Nanobody variants against a small nuclear ribonucleoprotein

The target is the small nuclear ribonucleoprotein RUXX from Nitrososphaerota.

Target sequence: MSQTTAAKRPLTTLQKNVKKTVIVRLKNEVEYKGKMKNVDSYMNLIMTEAEELVNGKIVGKFARAILRGNNVLFIKLEDEI

Starting nanobody, numbered sequentially along the chain: QVQLVESGGGVVQPGRSLRLSCAASGFTFSLNAMGWYRQAPGKQRELVASISFSGIPTNYADSVKGRFTISRDNSKNTMYLQMNSLKPEDTAVYYCATLLFLGDYRYTYWGQGTQVTVSS

Folding the sequences together gives this model.
Amino acid sequence: MSQTTAAKRPLTTLQKNVKKTVIVRLKNEVEYKGKMKNVDSYMNLIMTEAEELVNGKIVGKFARAILRGNNVLFIKLEDEI
Amino acid sequence: QVQLVESGGGVVQPGRSLRLSCAASGFTFSLNAMGWYRQAPGKQRELVASISFSGIPTNYADSVKGRFTISRDNSKNTMYLQMNSLKPEDTAVYYCATLLFLGDYRYTYWGQGTQVTVSS
Repeated sequence: MSQTTAAKRPLTTLQKNVKKTVIVRLKNEVEYKGKMKNVDSYMNLIMTEAEELVNGKIVGKFARAILRGNNVLFIKLEDEI
Repeated sequence: QVQLVESGGGVVQPGRSLRLSCAASGFTFSLNAMGWYRQAPGKQRELVASISFSGIPTNYADSVKGRFTISRDNSKNTMYLQMNSLKPEDTAVYYCATLLFLGDYRYTYWGQGTQVTVSS
């Protein structure tokens, strides 16, 4: 048995990690890698120095990206294991 | 399919060194943090060291600080654990691990482990 299922983490945990690098995966499977500037309770967020990734490959770079929470599948912290 | 394969374990005398490797496949290695865990007989599995997806070590167990160094090479999809000044209490099976998302669920994946035995 090599798998464990966990619940979504509280907003306060995400807010403590503002200014850190995260991976945001959208429901359409596009990912953004960059610094999380803000996050709210609806998972709306602003990223800076964002790289847009498709299948792990960088397809775009943005100084700032605004992501709507209803499109967010998950937010992964840089050191999350 | 996700695979994590540890290697480099063995039997060594106290004070010697070993270097463990974890070869990873089946996921985007460079976007996922990695960790080394160990489990000694009769004890719970414990975190030994962890490293961010950017290559910055993030944790070391108190018992290994200053002796063990975690590292990674994203071009080779491989994580390492340099274990110096080994002690009998370091005897354990060592596992590499990562946390992956499937949808909005999180799963920890483990390798099969490599045995490290430090005997006087």

Every structure and binding effect described here is computed, and none is measured.

1. Does binding rise after N32G, given that the binder's N32, in CDR1, hydrogen-bonds to target K76? No, it is predicted to fall far below that of the starting design, which remains the current lead. The variant cannot be placed reliably on the target. Glycine has no side chain to make the bond and may also loosen the loop.

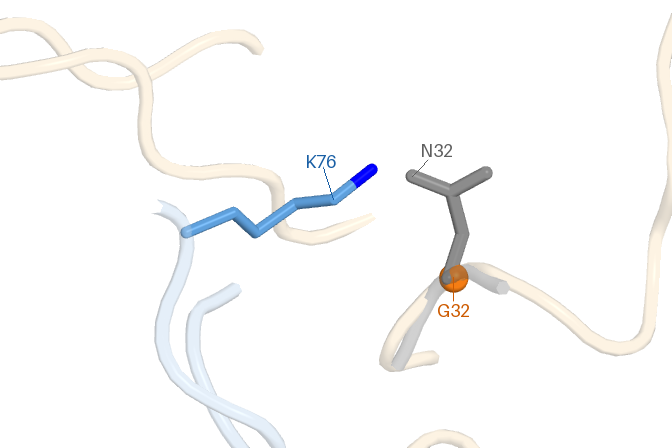
N32G is overlaid on the earlier design's pose near target K76, with old side chains gray, new ones orange and target residues blue. These views use one predicted model apiece and draw its polar contacts as dashes; a bond that most other predictions lack is treated as absent in the text.

2. The binder's F53, in CDR2, rests against target T21, I23, K33 and E78, sharing a backbone hydrogen bond with E78. In CDR3, F101 contacts target F74, K76 and E80, while G103 grazes L73 and F74. Is binding enhanced by F53W, F101Y and G103L together? No, predicted binding is greatly diminished. No dependable complex emerges. Added bulk may be the trouble, but no single mutation can be blamed.

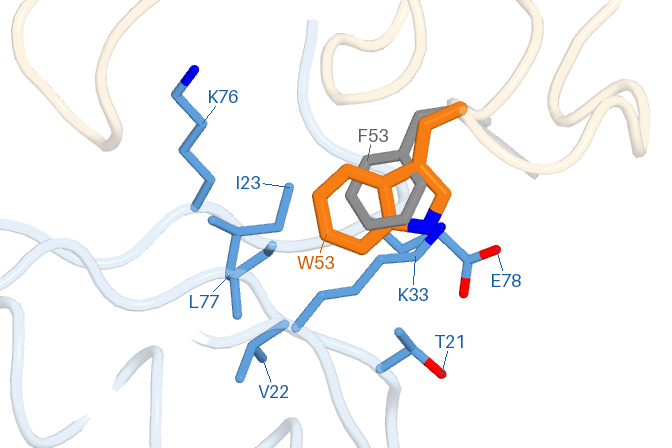
F53W is shown with target T21, I23, K33 and E78.

3. R106 in CDR3 forms a salt bridge with target E80 but lies near the like charge of target R9. Does R106T bind less well than the current lead? Yes, less well, by prediction. T106 makes a backbone hydrogen bond with target A7, and the binder gains packing on Q3, A6 and R9, apparently too little to replace what arginine supplies.

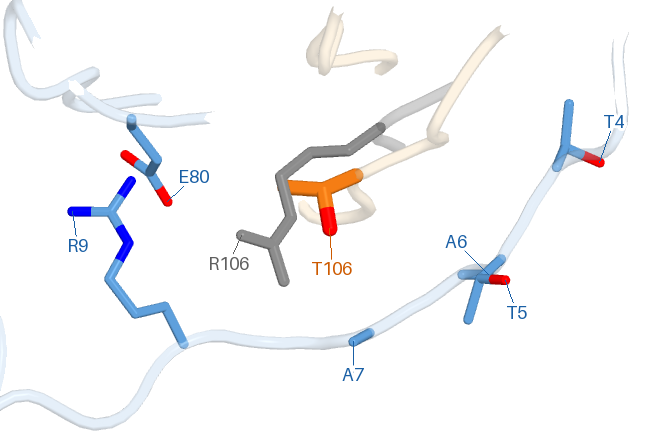
R106T is shown with target A7, R9 and E80.

4. Suppose we are considering ordering L99H, which replaces a CDR3 leucine lying against target E80 and I81. Does it bind better or worse than the current lead? Much worse; computed binding drops steeply. Its placement is uncertain, but a polar ring probably suits the nonpolar side chain of I81 poorly.

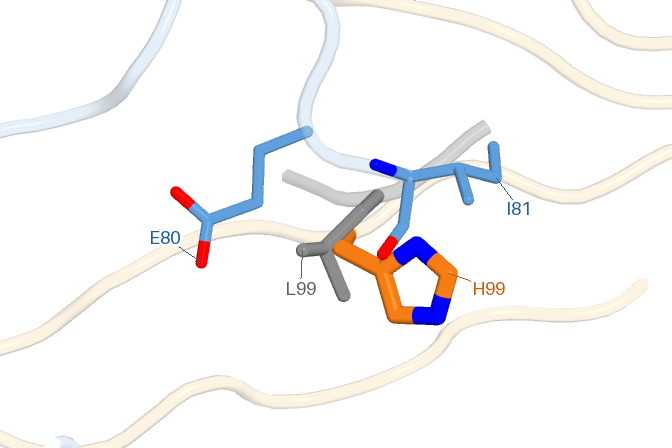
L99H is shown with target E80 and I81.

5. The binder's G103 only brushes target L73 and F74. Is G103D worth making? Not for binding; essentially no change is expected, and glycine stays. Aspartate brushes the same residues, which suggests that the loop has room for it in this design.

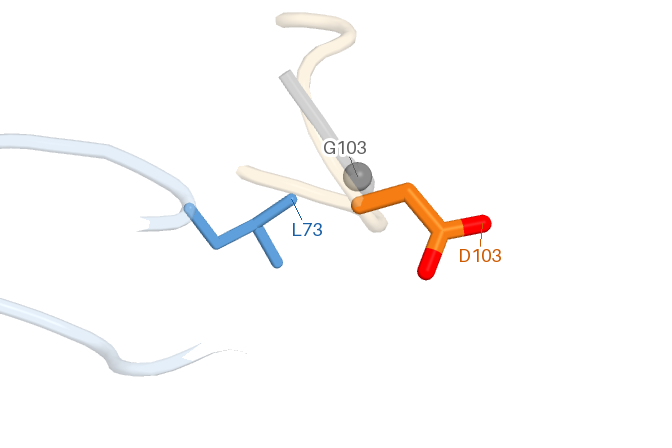
G103D is shown beside target L73.

6. Briefly, what does F53Y do to binding, when it alters the binder's ring against target T21, I23, K33 and E78? It severely impairs predicted binding. No trustworthy pose is found. Tyrosine adds only a hydroxyl, so the site may lack either room or a partner for that group.

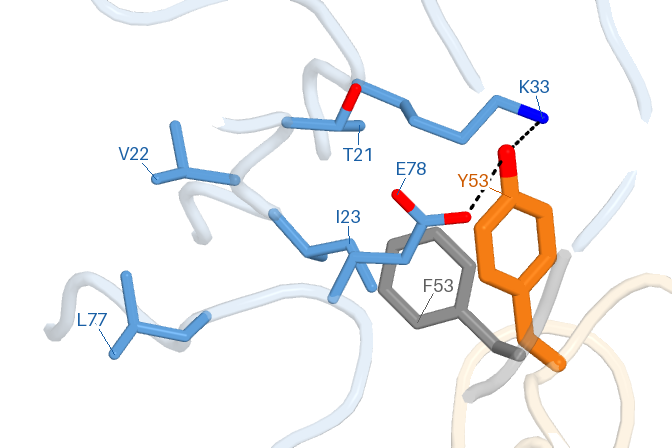
F53Y is shown among target T21, I23, K33 and E78.

7. Return to the binder's L99 and its contact with target E80 and I81. Does binding rise after L99S? No, it is predicted to fall sharply. The complex is left undefined. Serine is small and polar, so it presumably gives up leucine's hydrophobic packing.

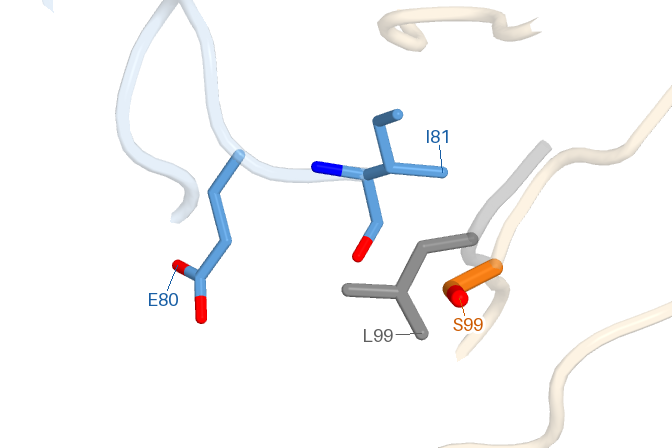
L99S is shown with target E80 and I81.

8. The binder's A33 touches target D79, its S54 hydrogen-bonds to E78, and its R106 pairs with E80. Is binding enhanced by combining A33H, S54N and R106S? No, modelled binding is heavily diminished. There is no reliable structure to inspect. Losing the salt bridge may contribute, but the three effects cannot be separated.

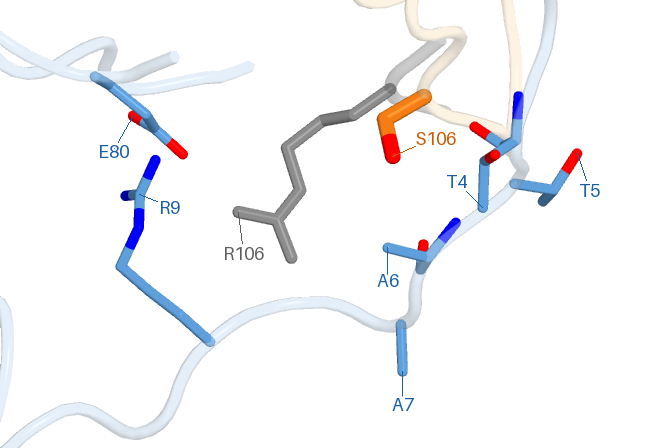
R106S is overlaid on the earlier design's pose near target A7, R9 and E80.

9. D104 in CDR3 scarcely reaches target L73. Does D104L bind less well than the current lead? No, it is predicted to bind better, and it is carried forward. L104 forms a backbone hydrogen bond with target A7, and the binder's T108 gains one to S2. Since these involve backbone atoms, leucine may help indirectly, by settling the loop along the target's N-terminal segment.

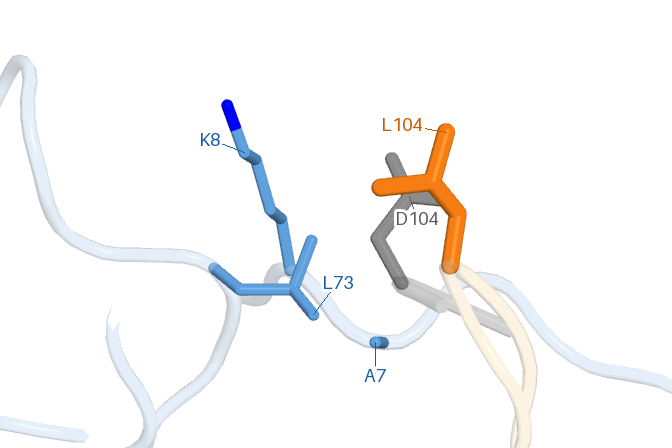
D104L is shown with target A7, K8 and L73.

10. With L104 beside it, the binder's G103 lightly touches target A7, L73 and F74. If we order G103D now, should we expect better or worse binding? Far worse, says the prediction. D103 still grazes L73 and F74 but leaves A7, and the binder's R106 loses its packing on A7. The same mutation is neutral in step 5, so the loop carrying L104 may depend more on glycine's flexibility.

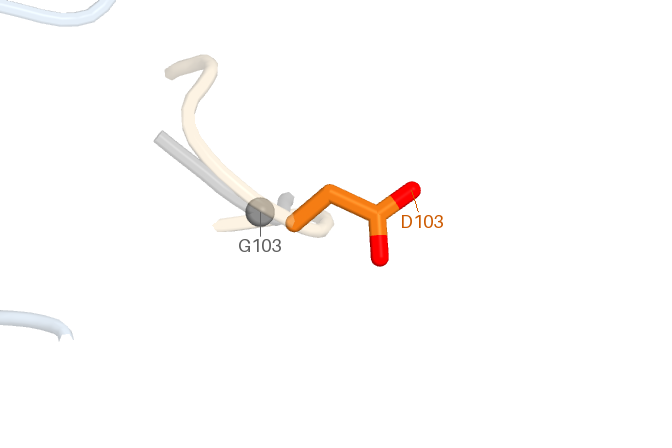
G103D is shown with no target residue close enough to draw.

11. S54 in CDR2 hydrogen-bonds to target E78. Is S54H worth making? Probably not; binding is predicted to fall. Histidine packs against target T21 and hydrogen-bonds to it instead, while CDR3 loses contacts with T4 and A7, including the backbone bond from L104. The larger residue may shift the binder, at a cost to another loop.

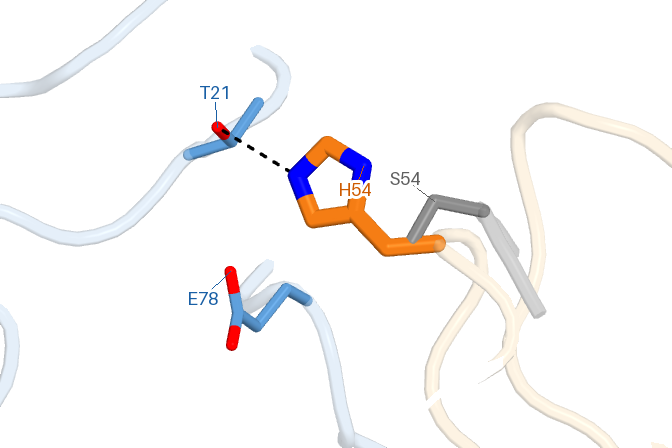
S54H is shown with target T21 and E78.

12. Y107 in CDR3 leans on target T4. In short, what does Y107T do to binding? It improves predicted binding and joins the current lead. Threonine hydrogen-bonds to T4, a small polar partner like itself. That seems to outweigh losing the bond from binder S54 to target E78 and the packing of binder Y105 on T5 and A6.

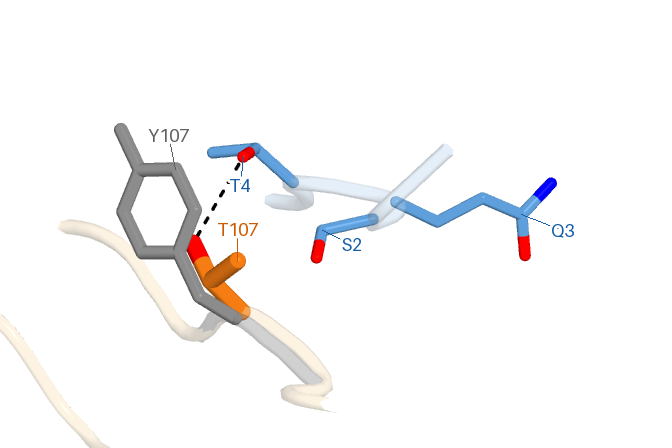
Y107T is shown with target S2, Q3 and T4.

13. S52 in CDR2 sits against target E78 and D79. Does binding rise after S52H? No, a large fall is predicted. No convincing pose results, plausibly because the ring cannot fit where the loop approaches the target so closely.

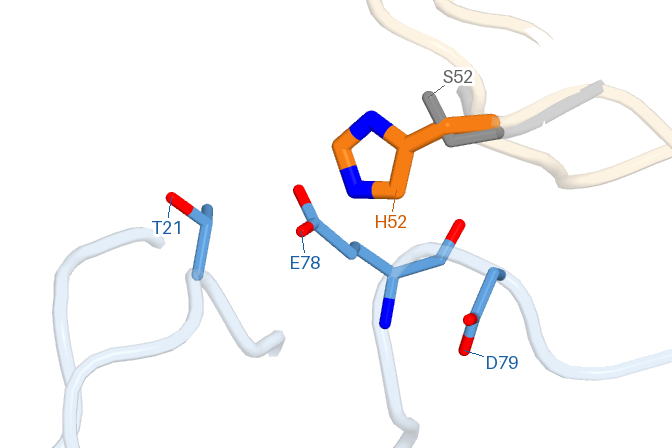
S52H is overlaid on the earlier design's pose near target T21, E78 and D79.

14. The binder's F101 now contacts target A7, R9, F74, K76 and E80. Is binding enhanced by F101L? No, computed binding is greatly diminished. Leucine keeps only F74 and K76, and binder R106 loses a hydrogen bond to target T5. Gains elsewhere, including the restored bond from S54, do not compensate. The broad ring probably bridges the target's N-terminal and C-terminal segments as leucine cannot.

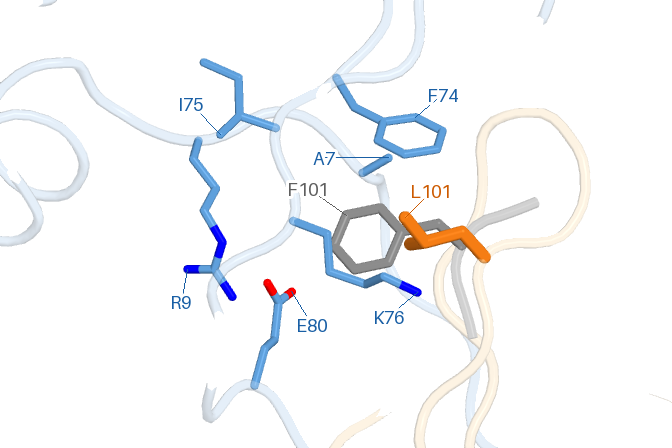
F101L is shown with target A7, R9, F74, K76 and E80.

15. The binder's S52 meets target E78 and D79, and its L99 meets E80 and I81. Its R106 now hydrogen-bonds to T5 and A6, lies against A7 and R9, and pairs with E80. Does a variant with S52T, L99F and R106K bind less well than the current lead? Yes, it is expected to bind far less well. Its pose is unresolved, so contacts cannot tell us which of these conservative-looking mutations matters.

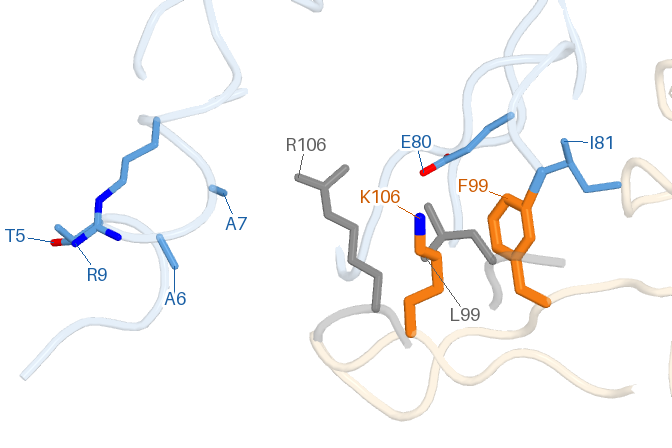
R106K and L99F are shown with target T5, A6, A7, R9, E80 and I81.

16. L31 in CDR1 touches target L53 and has a backbone hydrogen bond to K76. In CDR2, S52 presses on target E78 and D79, while P57 just reaches E78. If we order L31E, S52G and P57S together, is binding better or worse? Better; predicted binding improves, and all three are kept. Binder E31 retains the K76 bond and packs against I23, despite the like charge of the target's own E31 nearby. G52 makes little contact, S57 hydrogen-bonds to and packs against D79, and F53 gains contacts with V22, L77 and E78. Glycine and serine may let CDR2 seat more closely, though no mutation is tested alone.

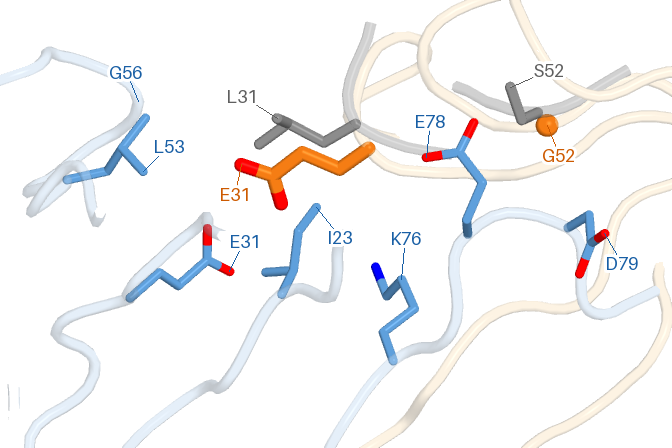
L31E and S52G are shown with target I23, E31, L53, K76, E78 and D79.

17. The binder's L99 still lies against target E80 and I81. Is L99V worthwhile? Probably not; weaker binding is expected. Valine reaches only I81. Binder A33 and F101 pick up E80, but framework Y37 loses I81 and S57 loses its packing on D79. The penalty is milder than with histidine or serine in the starting design, suggesting that both hydrophobicity and reach count.

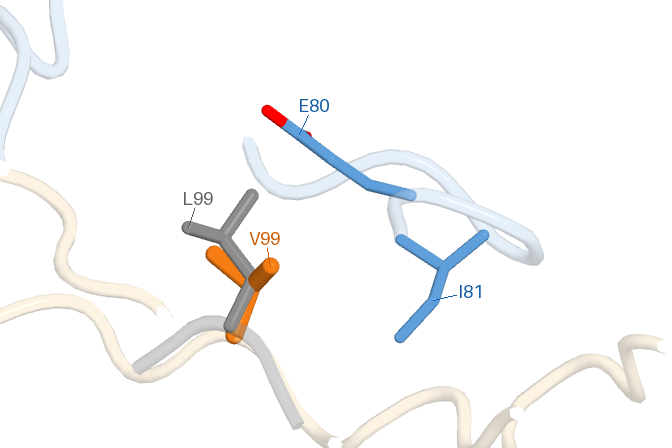
L99V is shown with target E80 and I81.

18. Y105 in CDR3 rests on target T4. Briefly, how does Y105L affect binding? It has essentially no predicted effect, so tyrosine stays. Leucine also rests on T4, implying that this contact needs no aromatic ring. Binder S57 loses its packing on D79 without evident cost.

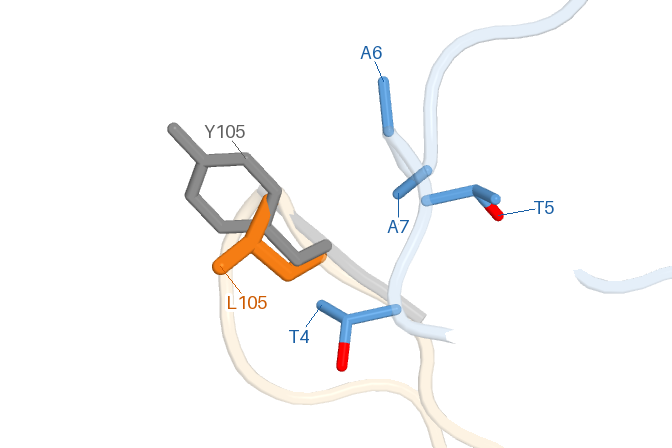
Y105L is shown with target T4, T5, A6 and A7.

19. The binder's R106 links target T5, A6, A7 and R9 with E80. Does binding rise after R106W? No, it is predicted to fall a long way. Tryptophan lies against A7, F74 and K76 but makes neither the salt bridge nor the hydrogen bonds, and binder E31 loses its bond to K76. Packing seems a poor substitute for arginine's polar network.

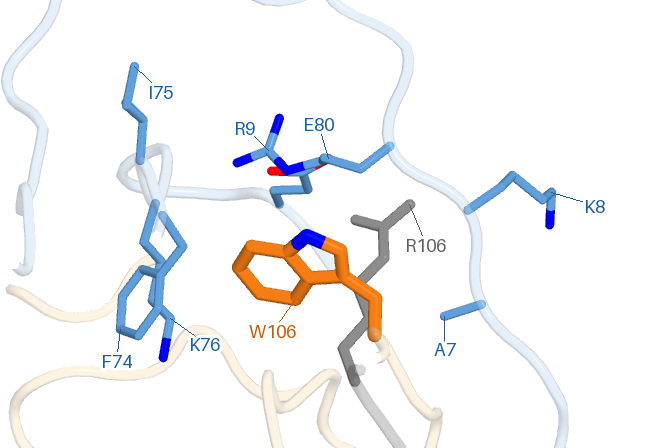
R106W is shown with target A7, R9, F74, K76 and E80.

The best design of the series comes from step 16. It carries L31E, S52G, P57S, D104L and Y107T, has a confidently modelled interface, and is predicted to bind far better than the start.

Final sequence: QVQLVESGGGVVQPGRSLRLSCAASGFTFSENAMGWYRQAPGKQRELVASIGFSGISTNYADSVKGRFTISRDNSKNTMYLQMNSLKPEDTAVYYCATLLFLGLYRTTYWGQGTQVTVSS

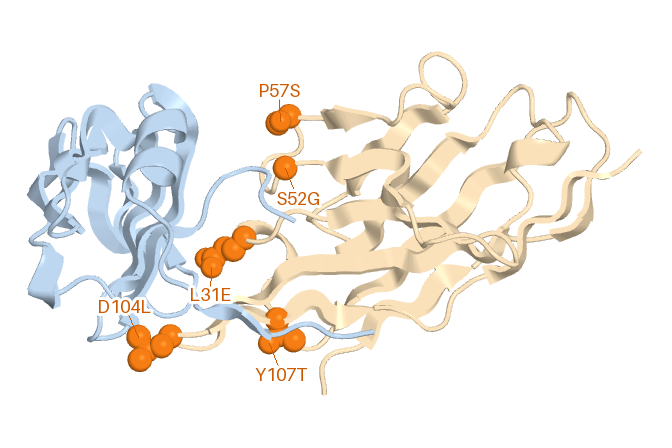
The whole final complex is shown with the target pale blue, the binder pale orange and side chains that differ from the start as orange spheres.

What, then, does this target want? The predictions favor a binder that holds both ends of its chain. Along the N-terminal segment, that means backbone hydrogen bonds from CDR3, with leucine at binder position 104, threonine at 107 and, beside that leucine, glycine at 103. Position 105 accepts tyrosine or leucine. Linking the two ends, they favor phenylalanine at 101 and arginine at 106, which reaches target E80.

Toward the C-terminal end, they favor the binder's N32 for its bond to target K76, F53 against I23 and E78, and L99 against E80 and I81. Small residues at binder positions 52, 54 and 57 suit the approach to target E78 and D79, although the evidence for G52 and S57, as for binder E31, comes only as a group. They argue against histidine at 52 or 54, glycine at 32, a hydroxyl on the ring at 53, polar or shorter residues at 99, and giving up the ring at 101 or the arginine at 106.